# Notebook: a minibinder for a TIM barrel protein

Target: Xylose isomerase-like TIM barrel domain-containing protein, from Archaea

Target sequence: MIVHPAELPKTIEMSFVDAVEFCRRRNLEVARELSKAGEEYGVTISFENEYGLKFGCSPEDLIEIVQVNPDILGICFDVGHANIRQLNLVSFLKKISRFLTATHLHDNNGVSDEHLPPMMGSINWRELIIGFKEIGYSKPLILEVGSGKNYMTSLNRFEISRMVLDTLLGK

Starting binder, a 72-residue minibinder: DYEDNPYYRALAASPEPVVIRRYRNRAGDIALLTAVFRDAETGELDFAVLDGDGRPVELESFRPLLREVFGI

This is the structural model for those sequences.
């Protein structure tokens, strides 16, 4: 089960510093609640990094959340969100590696959340896939690309994406 | 905003796909292109993979071209 970190309600006004601390405390409270539910139902809860939140965009933020109960809580690495934040993706991946439970793979131009196939944006996919191999990640790499067809190729977006990943994985 | 999208402006000025990225092989030749085009049936923007001649990539060609681009 994949969840996003909690954000400040739109009706609440406070300073940036206060908003970050408020969101941090709220996310730790939510993590404790979801940890209990995950234990009860036998379900892993994966927190996904975001790009527009006060808390939950950095590897350090996500690690703090999941350390509430790392047996139940894990991290979903969304490479597109991290690319929008202009973060080093391999560095992010290595920092979170022991908590990594899911992936959302897609590309973008580093500005907006376009959900493009690999190689259609600015992400260095060769370097990223080498990173996944180096940390020994063995679960399926899950794509989050749009479902449209490309008129200018015989391949649809999922076929393009899977072919790129499989080629880089040596499959 | 659709009207402020740089791809829309480029496609309005030309019927041809607008190139986003060029991927070169070891010799420095362009082996793959990624591009945006306007879907003739839906009017929406979509993305394409083209070979170095600007032709749509066929299934049998794609994997060899990827290996060429990535040097593997």
């Amino acid at each position: 089960m994949i969840v996003h970190p909690a954000e400040l309600p739109k009706t609440i006004e406070m300073s940036f510093v206060d908003a970050v601390e408020f969101c941090r405390r709220r996310n730790l409270e939510v993590a404790r609640e979801l940890s209990k539910a995950g234990e009860e139902y036998g379900v892993t809860i994966s927190f996904e990094n975001e790009y527009g939140l006060k808390f939950g965009c950095s590897p350090e933020d996500l690690i703090e959340i999941v350390q509430v109960n790392p047996d139940i809580l894990g991290i979903c690495f969304d490479v597109g969100h991290a690319n929008i934040r202009q973060l080093n993706l391999v560095s992010f991946l290595k920092k979170i590696s022991r908590f990594l439970t899911a992936t959302h793979l897609h590309d973008n131009n580093g500005v907006s959340d376009e959900h493009l196939p690999p190689m259609m944006g600015s992400i260095n996919w060769r370097e990223l896939i080498i990173g996944f191999k180096e940390i020994g990640y063995s679960k399926p790499l899950i794509l989050e690309v749009g479902s449209g067809k490309n008129y200018m190729t015989s391949l649809n977006r999922f076929e393009i994406s899977r072919m790129v990943l499989d080629t880089l994985l040596g499959k | 905003d659709y009207e402020d999208n740089p791809y829309y402006r480029a496609l309005a000025a030309s019927p041809e796909p607008v190139v986003i990225r060029r991927y070169r092989n070891r010799a420095g030749d362009i082996a793959l292109l990624t591009a945006v085009f306007r879907d003739a049936e839906t009017g929406e923007l979509d993305f394409a993979v083209l070979d170095g001649d600007g032709r749509p990539v066929e299934l049998e060609s794609f994997r060899p071209l990827l290996r060429e681009v990535f040097g593997i």

Structures and outcomes alike are computed, not measured: the effect of each edit is inferred from how well a structure prediction model rates the modelled interface.

## Round 1: F47K

In our computational screen, F47K is predicted to weaken binding, by a plain margin. F47 sits in the binder's strand 3, where its ring lies against the target's L116 and M120 and its backbone hydrogen-bonds to N150. K47 still touches L116 and forms a salt bridge with the target's E114, but M120 and the N150 bond are gone. The new charge pair probably does not repay the lost hydrophobic contact. The current lead keeps F47.

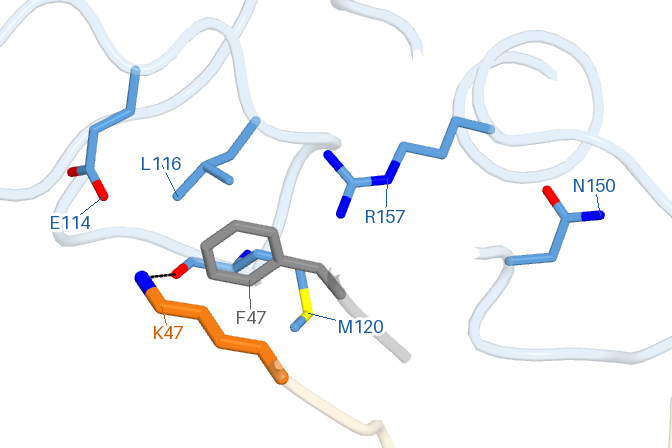
Close-up of F47K, with the old side chain in gray, the new one in orange and target residues E114, L116, M120, N150 and R157 in blue. Only one of the repeated predictions is pictured each time, with dashes for its possible hydrogen bonds; a bond that most other predictions lack is treated as absent in the text.

## Round 2: Y8F

The binder with Y8F should bind the target more avidly than the current lead, with a plain gain predicted. Position 8 is in helix 1. Y8 has no lasting contact with the target, whereas F8 settles against E114 and L116. The edit removes only a hydroxyl, and the less polar ring is probably better suited to a neighbor like L116. Y8F is carried forward, so the current lead now has F8.

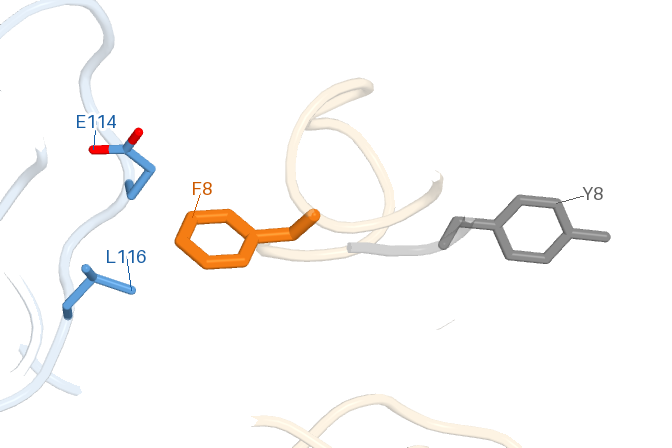
Close-up of Y8F, the old binder laid onto the new pose, with target residues E114 and L116.

## Round 3: F8Y/R67I/F70Y

F8Y/R67I/F70Y, applied to this binder, is predicted to yield a plainly looser binder of the target. Y8 keeps E114 but loses L116. In helix 2, R67 and I67 alike make only fleeting contact with the target's T167. Also in helix 2, Y70 keeps everything F70 had: M119, R126 and L168 alongside, and a backbone hydrogen bond to R126. Away from the edits, F47 loses P117. Restoring the tyrosine at position 8 is a likely contributor, given round 2, but the three edits are not separated. The current lead stands.

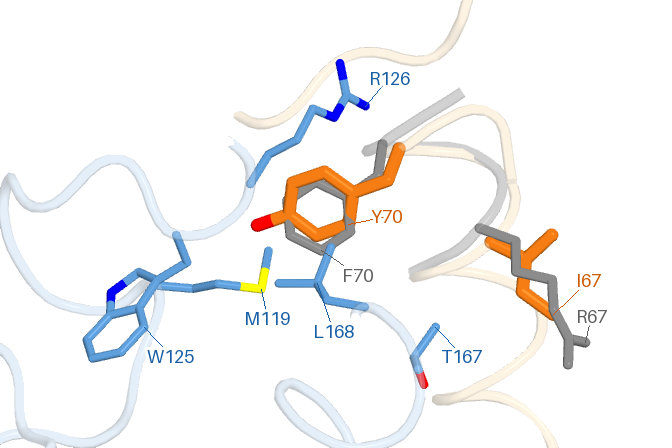
Close-up of F70Y and R67I, with target residues M119, W125, R126, T167 and L168.

## Round 4: Y2K/R21W/D39Q

My guess is that Y2K/R21W/D39Q leaves predicted binding about unchanged. Near the binder's start, Y2 rests against E114 and its side chain hydrogen-bonds to the backbone of H115; K2 does neither. In strand 1, R21 touches M120 and G121 and bonds to the backbone of G121. W21 covers M120, G121 and S122 and bonds to the backbone of M120 instead. In strand 2, D39 only grazes N150 and Y151, while Q39 lies firmly on Y151. The whole pose shifts, and F8 loses L116. Contacts lost at position 2 may be offset by those gained elsewhere. The edits are not carried forward.

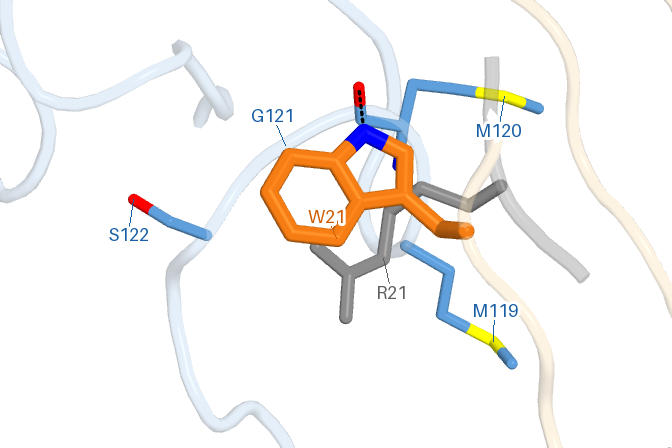
Close-up of R21W, with target residues M119, M120, G121 and S122.

## Round 5: F8L/L32Y/V57I

In our computational screen, F8L/L32Y/V57I is predicted to weaken binding by a large margin. F8 lies against E114 and L116; L8 reaches neither. In strand 2, residue 32 brushes M119 before and after. In the loop ahead of helix 2, V57 grazes L155 and I57 grazes M152. The pose shifts, and F37 loses both N150 and M152. Leucine lacks phenylalanine's broad aromatic ring, which may explain the empty site at position 8, but the drop belongs to the set. The current lead stays as it was.

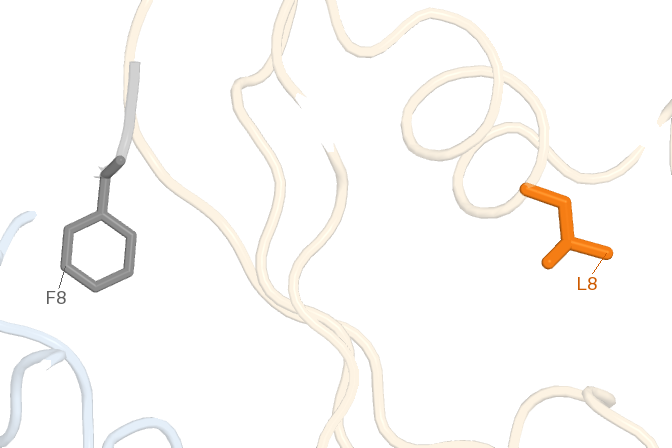
Close-up of F8L, the old binder laid onto the new pose; no target residue is close enough to be drawn.

## Round 6: D1R/F47I/V49L

The binder with D1R/F47I/V49L should bind the target more avidly than the current lead, again with a plain gain predicted. Residue 1 has no lasting contact as D or R. In strand 3, F47 touches L116, P117, M120 and R157, with a backbone hydrogen bond to N150. I47 gives up L116 and P117, keeps M120 and R157, adds N150, and pairs backbone to backbone with K149 and Y151. V49 meets only I160, while L49 also reaches M120, plausibly because leucine is larger. F8 loses L116, but V36 picks it up. No single edit can claim the gain. All three are carried forward into the current lead.

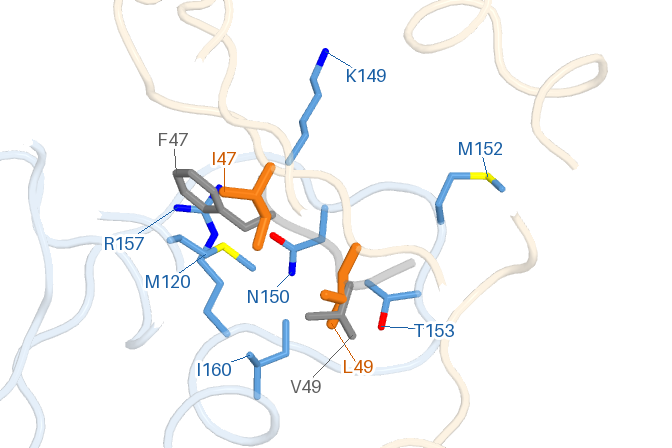
Close-up of F47I and V49L, with target residues M120, K149, N150, M152, T153, R157 and I160.

## Round 7: I47P

I47P, applied to this binder, is predicted to yield a far looser binder of the target. P47 still touches M120 and R157, but contact with N150 disappears, and so do both backbone bonds, to K149 and Y151. R21 also loses its contact with G121. Proline is a poor fit for paired strands, which probably accounts for much of the damage. The current lead keeps I47.

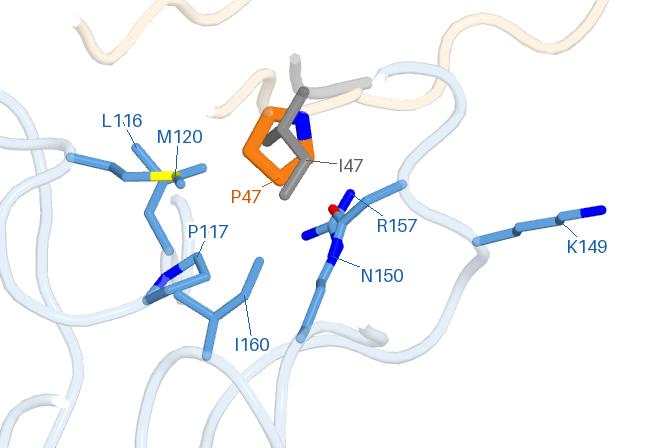
Close-up of I47P, with target residues L116, P117, M120, K149, N150, R157 and I160.

## Round 8: P56K/L59F/R67T

My guess is that P56K/L59F/R67T weakens binding, with a large loss predicted. In the loop before helix 2, P56 rests against M152; K56 touches nothing for long. In helix 2, L59 lies against L155 and its backbone hydrogen-bonds to S154, while F59 turns up against M163 instead. Position 67 only skims T167 either way. The pose shifts, costing V36 its contact with L116 and L45 its contact with E114. A charged lysine is probably a poor stand-in for proline beside M152, though the edits cannot be told apart. The current lead is unchanged.

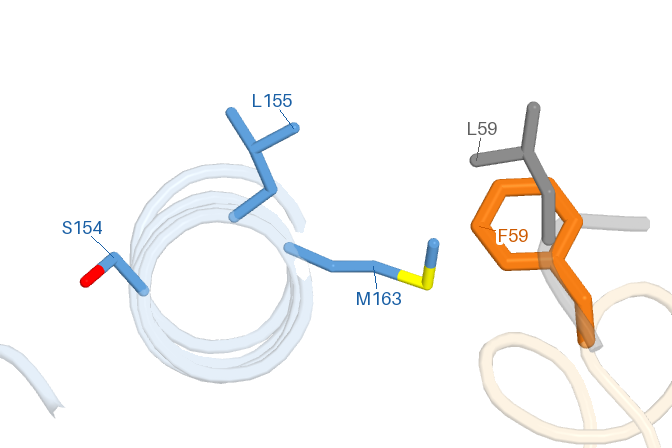
Close-up of L59F, with target residues S154, L155 and M163.

## Round 9: F8W/L45Y/L50M

In our computational screen, F8W/L45Y/L50M is predicted to leave binding about unchanged. In the current lead's pose F8 has no lasting contact, and neither does W8. In strand 3, L45 lies against E114 and its backbone hydrogen-bonds to R157; Y45 keeps both and adds L116. L50 only skims M152, whereas M50 rests on it. Nearby, E44 gains a hydrogen bond to S147. The added contacts bring no predicted benefit, and nothing in them explains why. The edits are not adopted.

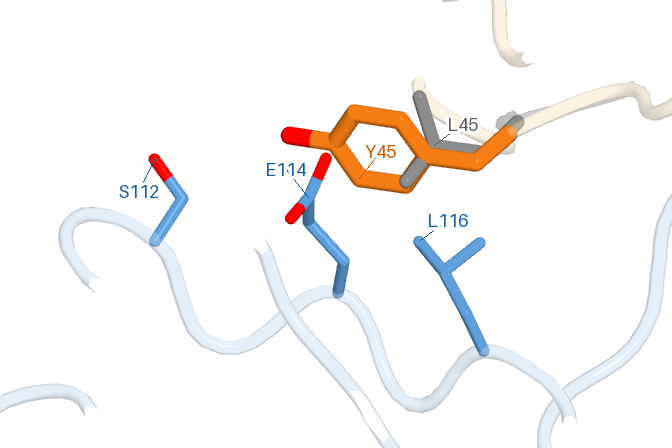
Close-up of L45Y, with target residues S112, E114 and L116.

## Round 10: R21Q

The binder with R21Q should bind the target far less avidly than the current lead, by this prediction. In strand 1, R21 lies over G121 and S122 while its side chain hydrogen-bonds to the backbone of G121. Q21 keeps that bond but loses the coverage. D46 also loses K149. Reach probably matters more than charge here, since the large, uncharged tryptophan of round 4 kept its coverage in a set that held level. The current lead keeps R21.

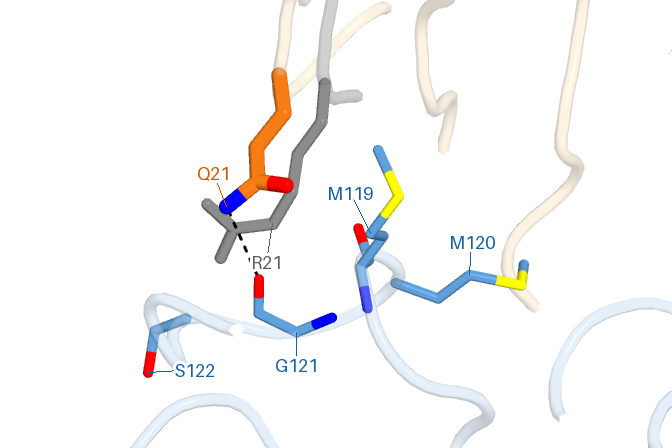
Close-up of R21Q, with target residues M119, M120, G121 and S122.

## Round 11: Y23F/V36H/I47L

Y23F/V36H/I47L, applied to this binder, is predicted to yield a far looser binder of the target. In the current lead, Y23 in strand 1 touches M119 and its side chain hydrogen-bonds to that residue's backbone. V36 in strand 2 lies against L116 and M120, and I47 holds its strand 3 contacts. The model places none of the three replacements reliably, so new contacts cannot be compared. Phenylalanine has no hydroxyl to keep Y23's hydrogen bond, one possible factor among three. The current lead stays.

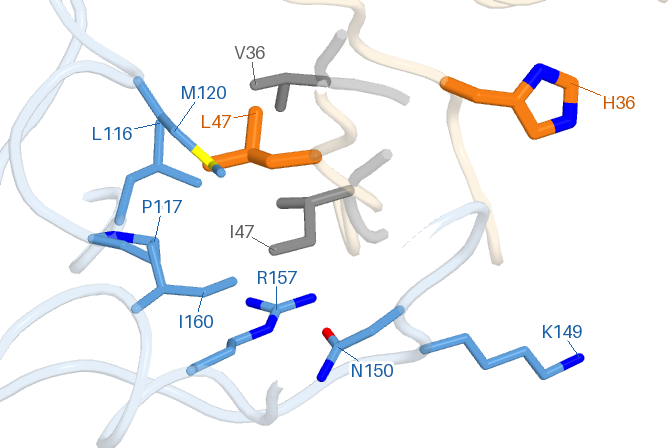
Close-up of I47L and V36H, the variant laid onto the earlier design's pose, with target residues L116, P117, M120, K149, N150, R157 and I160.

## Round 12: E58P

My guess is that E58P weakens binding, with a large loss predicted. E58 is in the loop leading into helix 2 and only skims S154; P58 does not touch the target. The pose shifts: D46 loses K149, and I47 loses R157 and its backbone bond with Y151. So little contact at the site itself cannot explain the drop. Proline's rigidity may instead disturb the loop. The current lead keeps E58.

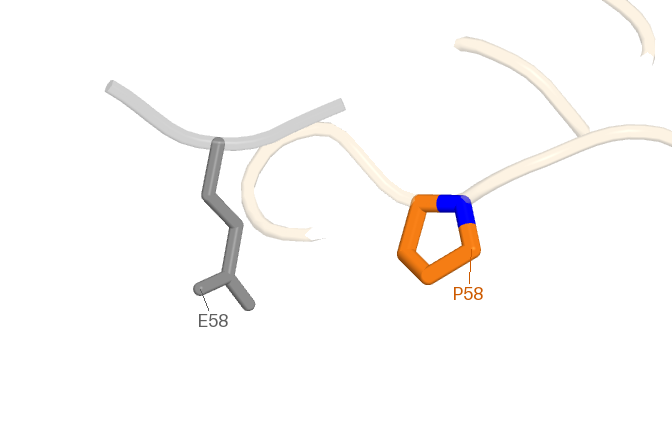
Close-up of E58P, the old binder laid onto the new pose; no target residue is close enough to be drawn.

## Round 13: E44L

In our computational screen, E44L is predicted to weaken binding by a large margin. E44, in strand 3, brushes G148, and L44 touches nothing. Elsewhere D46 gains a salt bridge with R157, but R21 loses G121, V36 loses L116 and L45 loses E114. A hydrophobic side chain with no partner is probably unhelpful here, though the local contacts do not account for the size of the loss. The current lead keeps E44.

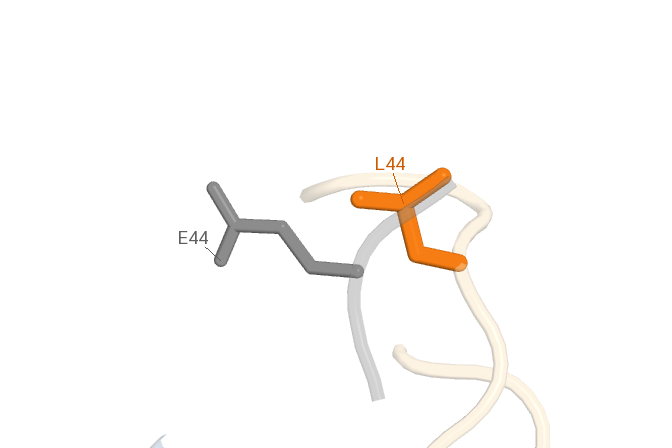
Close-up of E44L, the old binder laid onto the new pose; no target residue is close enough to be drawn.

## Round 14: V36I

The binder with V36I should bind the target less avidly than the current lead, with a plain loss predicted. V36 in strand 2 lies against L116 and M120; I36 keeps L116 but loses M120. In helix 2, F62 also loses L155. The extra bulk of isoleucine may fit poorly in this spot. The current lead keeps V36.

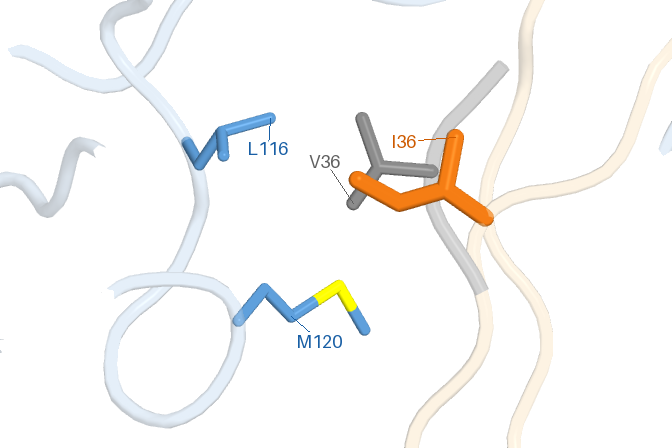
Close-up of V36I, with target residues L116 and M120.

## Round 15: Y23Q/A48I/L66Q

Y23Q/A48I/L66Q, applied to this binder, is predicted to yield a far looser binder of the target. Q23 keeps the side-chain hydrogen bond to the backbone of M119 but no longer covers that residue. In strand 3, A48 touches Y151, while I48 moves to T153. In helix 2, L66 nestles among M119, M163, V164 and T167; Q66 keeps only V164 and gains a hydrogen bond to T167. The pose shifts. Polar glutamine is probably a weak substitute for leucine in this largely hydrophobic patch, but the edits came together. The current lead is not replaced.

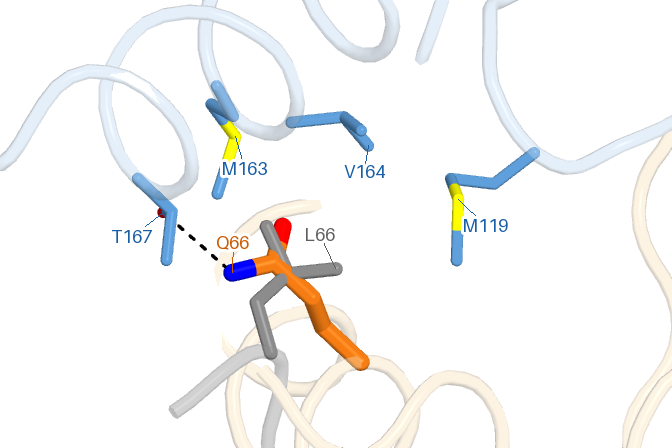
Close-up of L66Q, with target residues M119, M163, V164 and T167.

## The overall best

The best design is the lead from round 6, carrying Y8F, D1R, F47I and V49L. It is predicted to bind far better than the starting binder.

Final binder: RYEDNPYFRALAASPEPVVIRRYRNRAGDIALLTAVFRDAETGELDIALLDGDGRPVELESFRPLLREVFGI

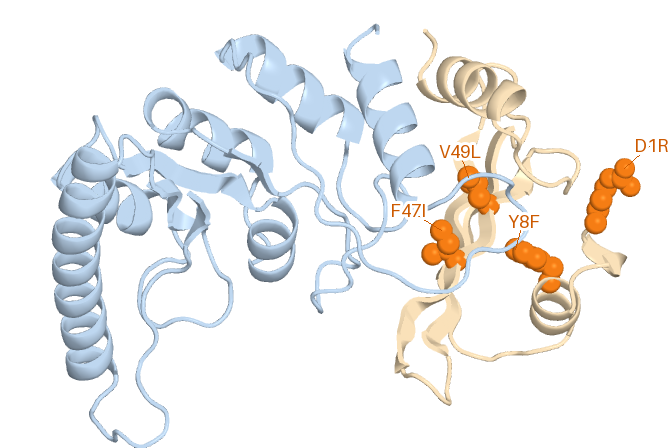
The whole final complex, target pale blue and binder pale orange, with the side chains that differ from the start as orange spheres.

## What this target wants from a binder

The predictions favor a hydrophobic face on helix 2. There L59, F62, L66 and F70 meet the target's M119, L155, I160, M163, V164 and L168. Polar or reshaped side chains at 59 and 66 appear only in sets that lose heavily, so caution there is sensible but not proven; F62 is untested.

Strand 3 carries the other half. Position 47 favors a hydrophobic residue that leaves the strand free to pair with K149 and Y151. Lysine and proline each do worse there alone, while isoleucine arrives in a winning set. Leucine at 49, from that same set, reaches M120 and I160.

On strand 1, position 21 needs a long or broad side chain over G121 and S122, and glutamine falls short. Y23 both covers M119 and bonds to its backbone, and both sets that replace it lose heavily. At 36, valine is favored over isoleucine.

Position 8 favors phenylalanine over tyrosine, although its contact fades in the final pose. The predictions also advise against proline at 58 and leucine at 44, places that hardly touch the target yet seem to matter to the pose.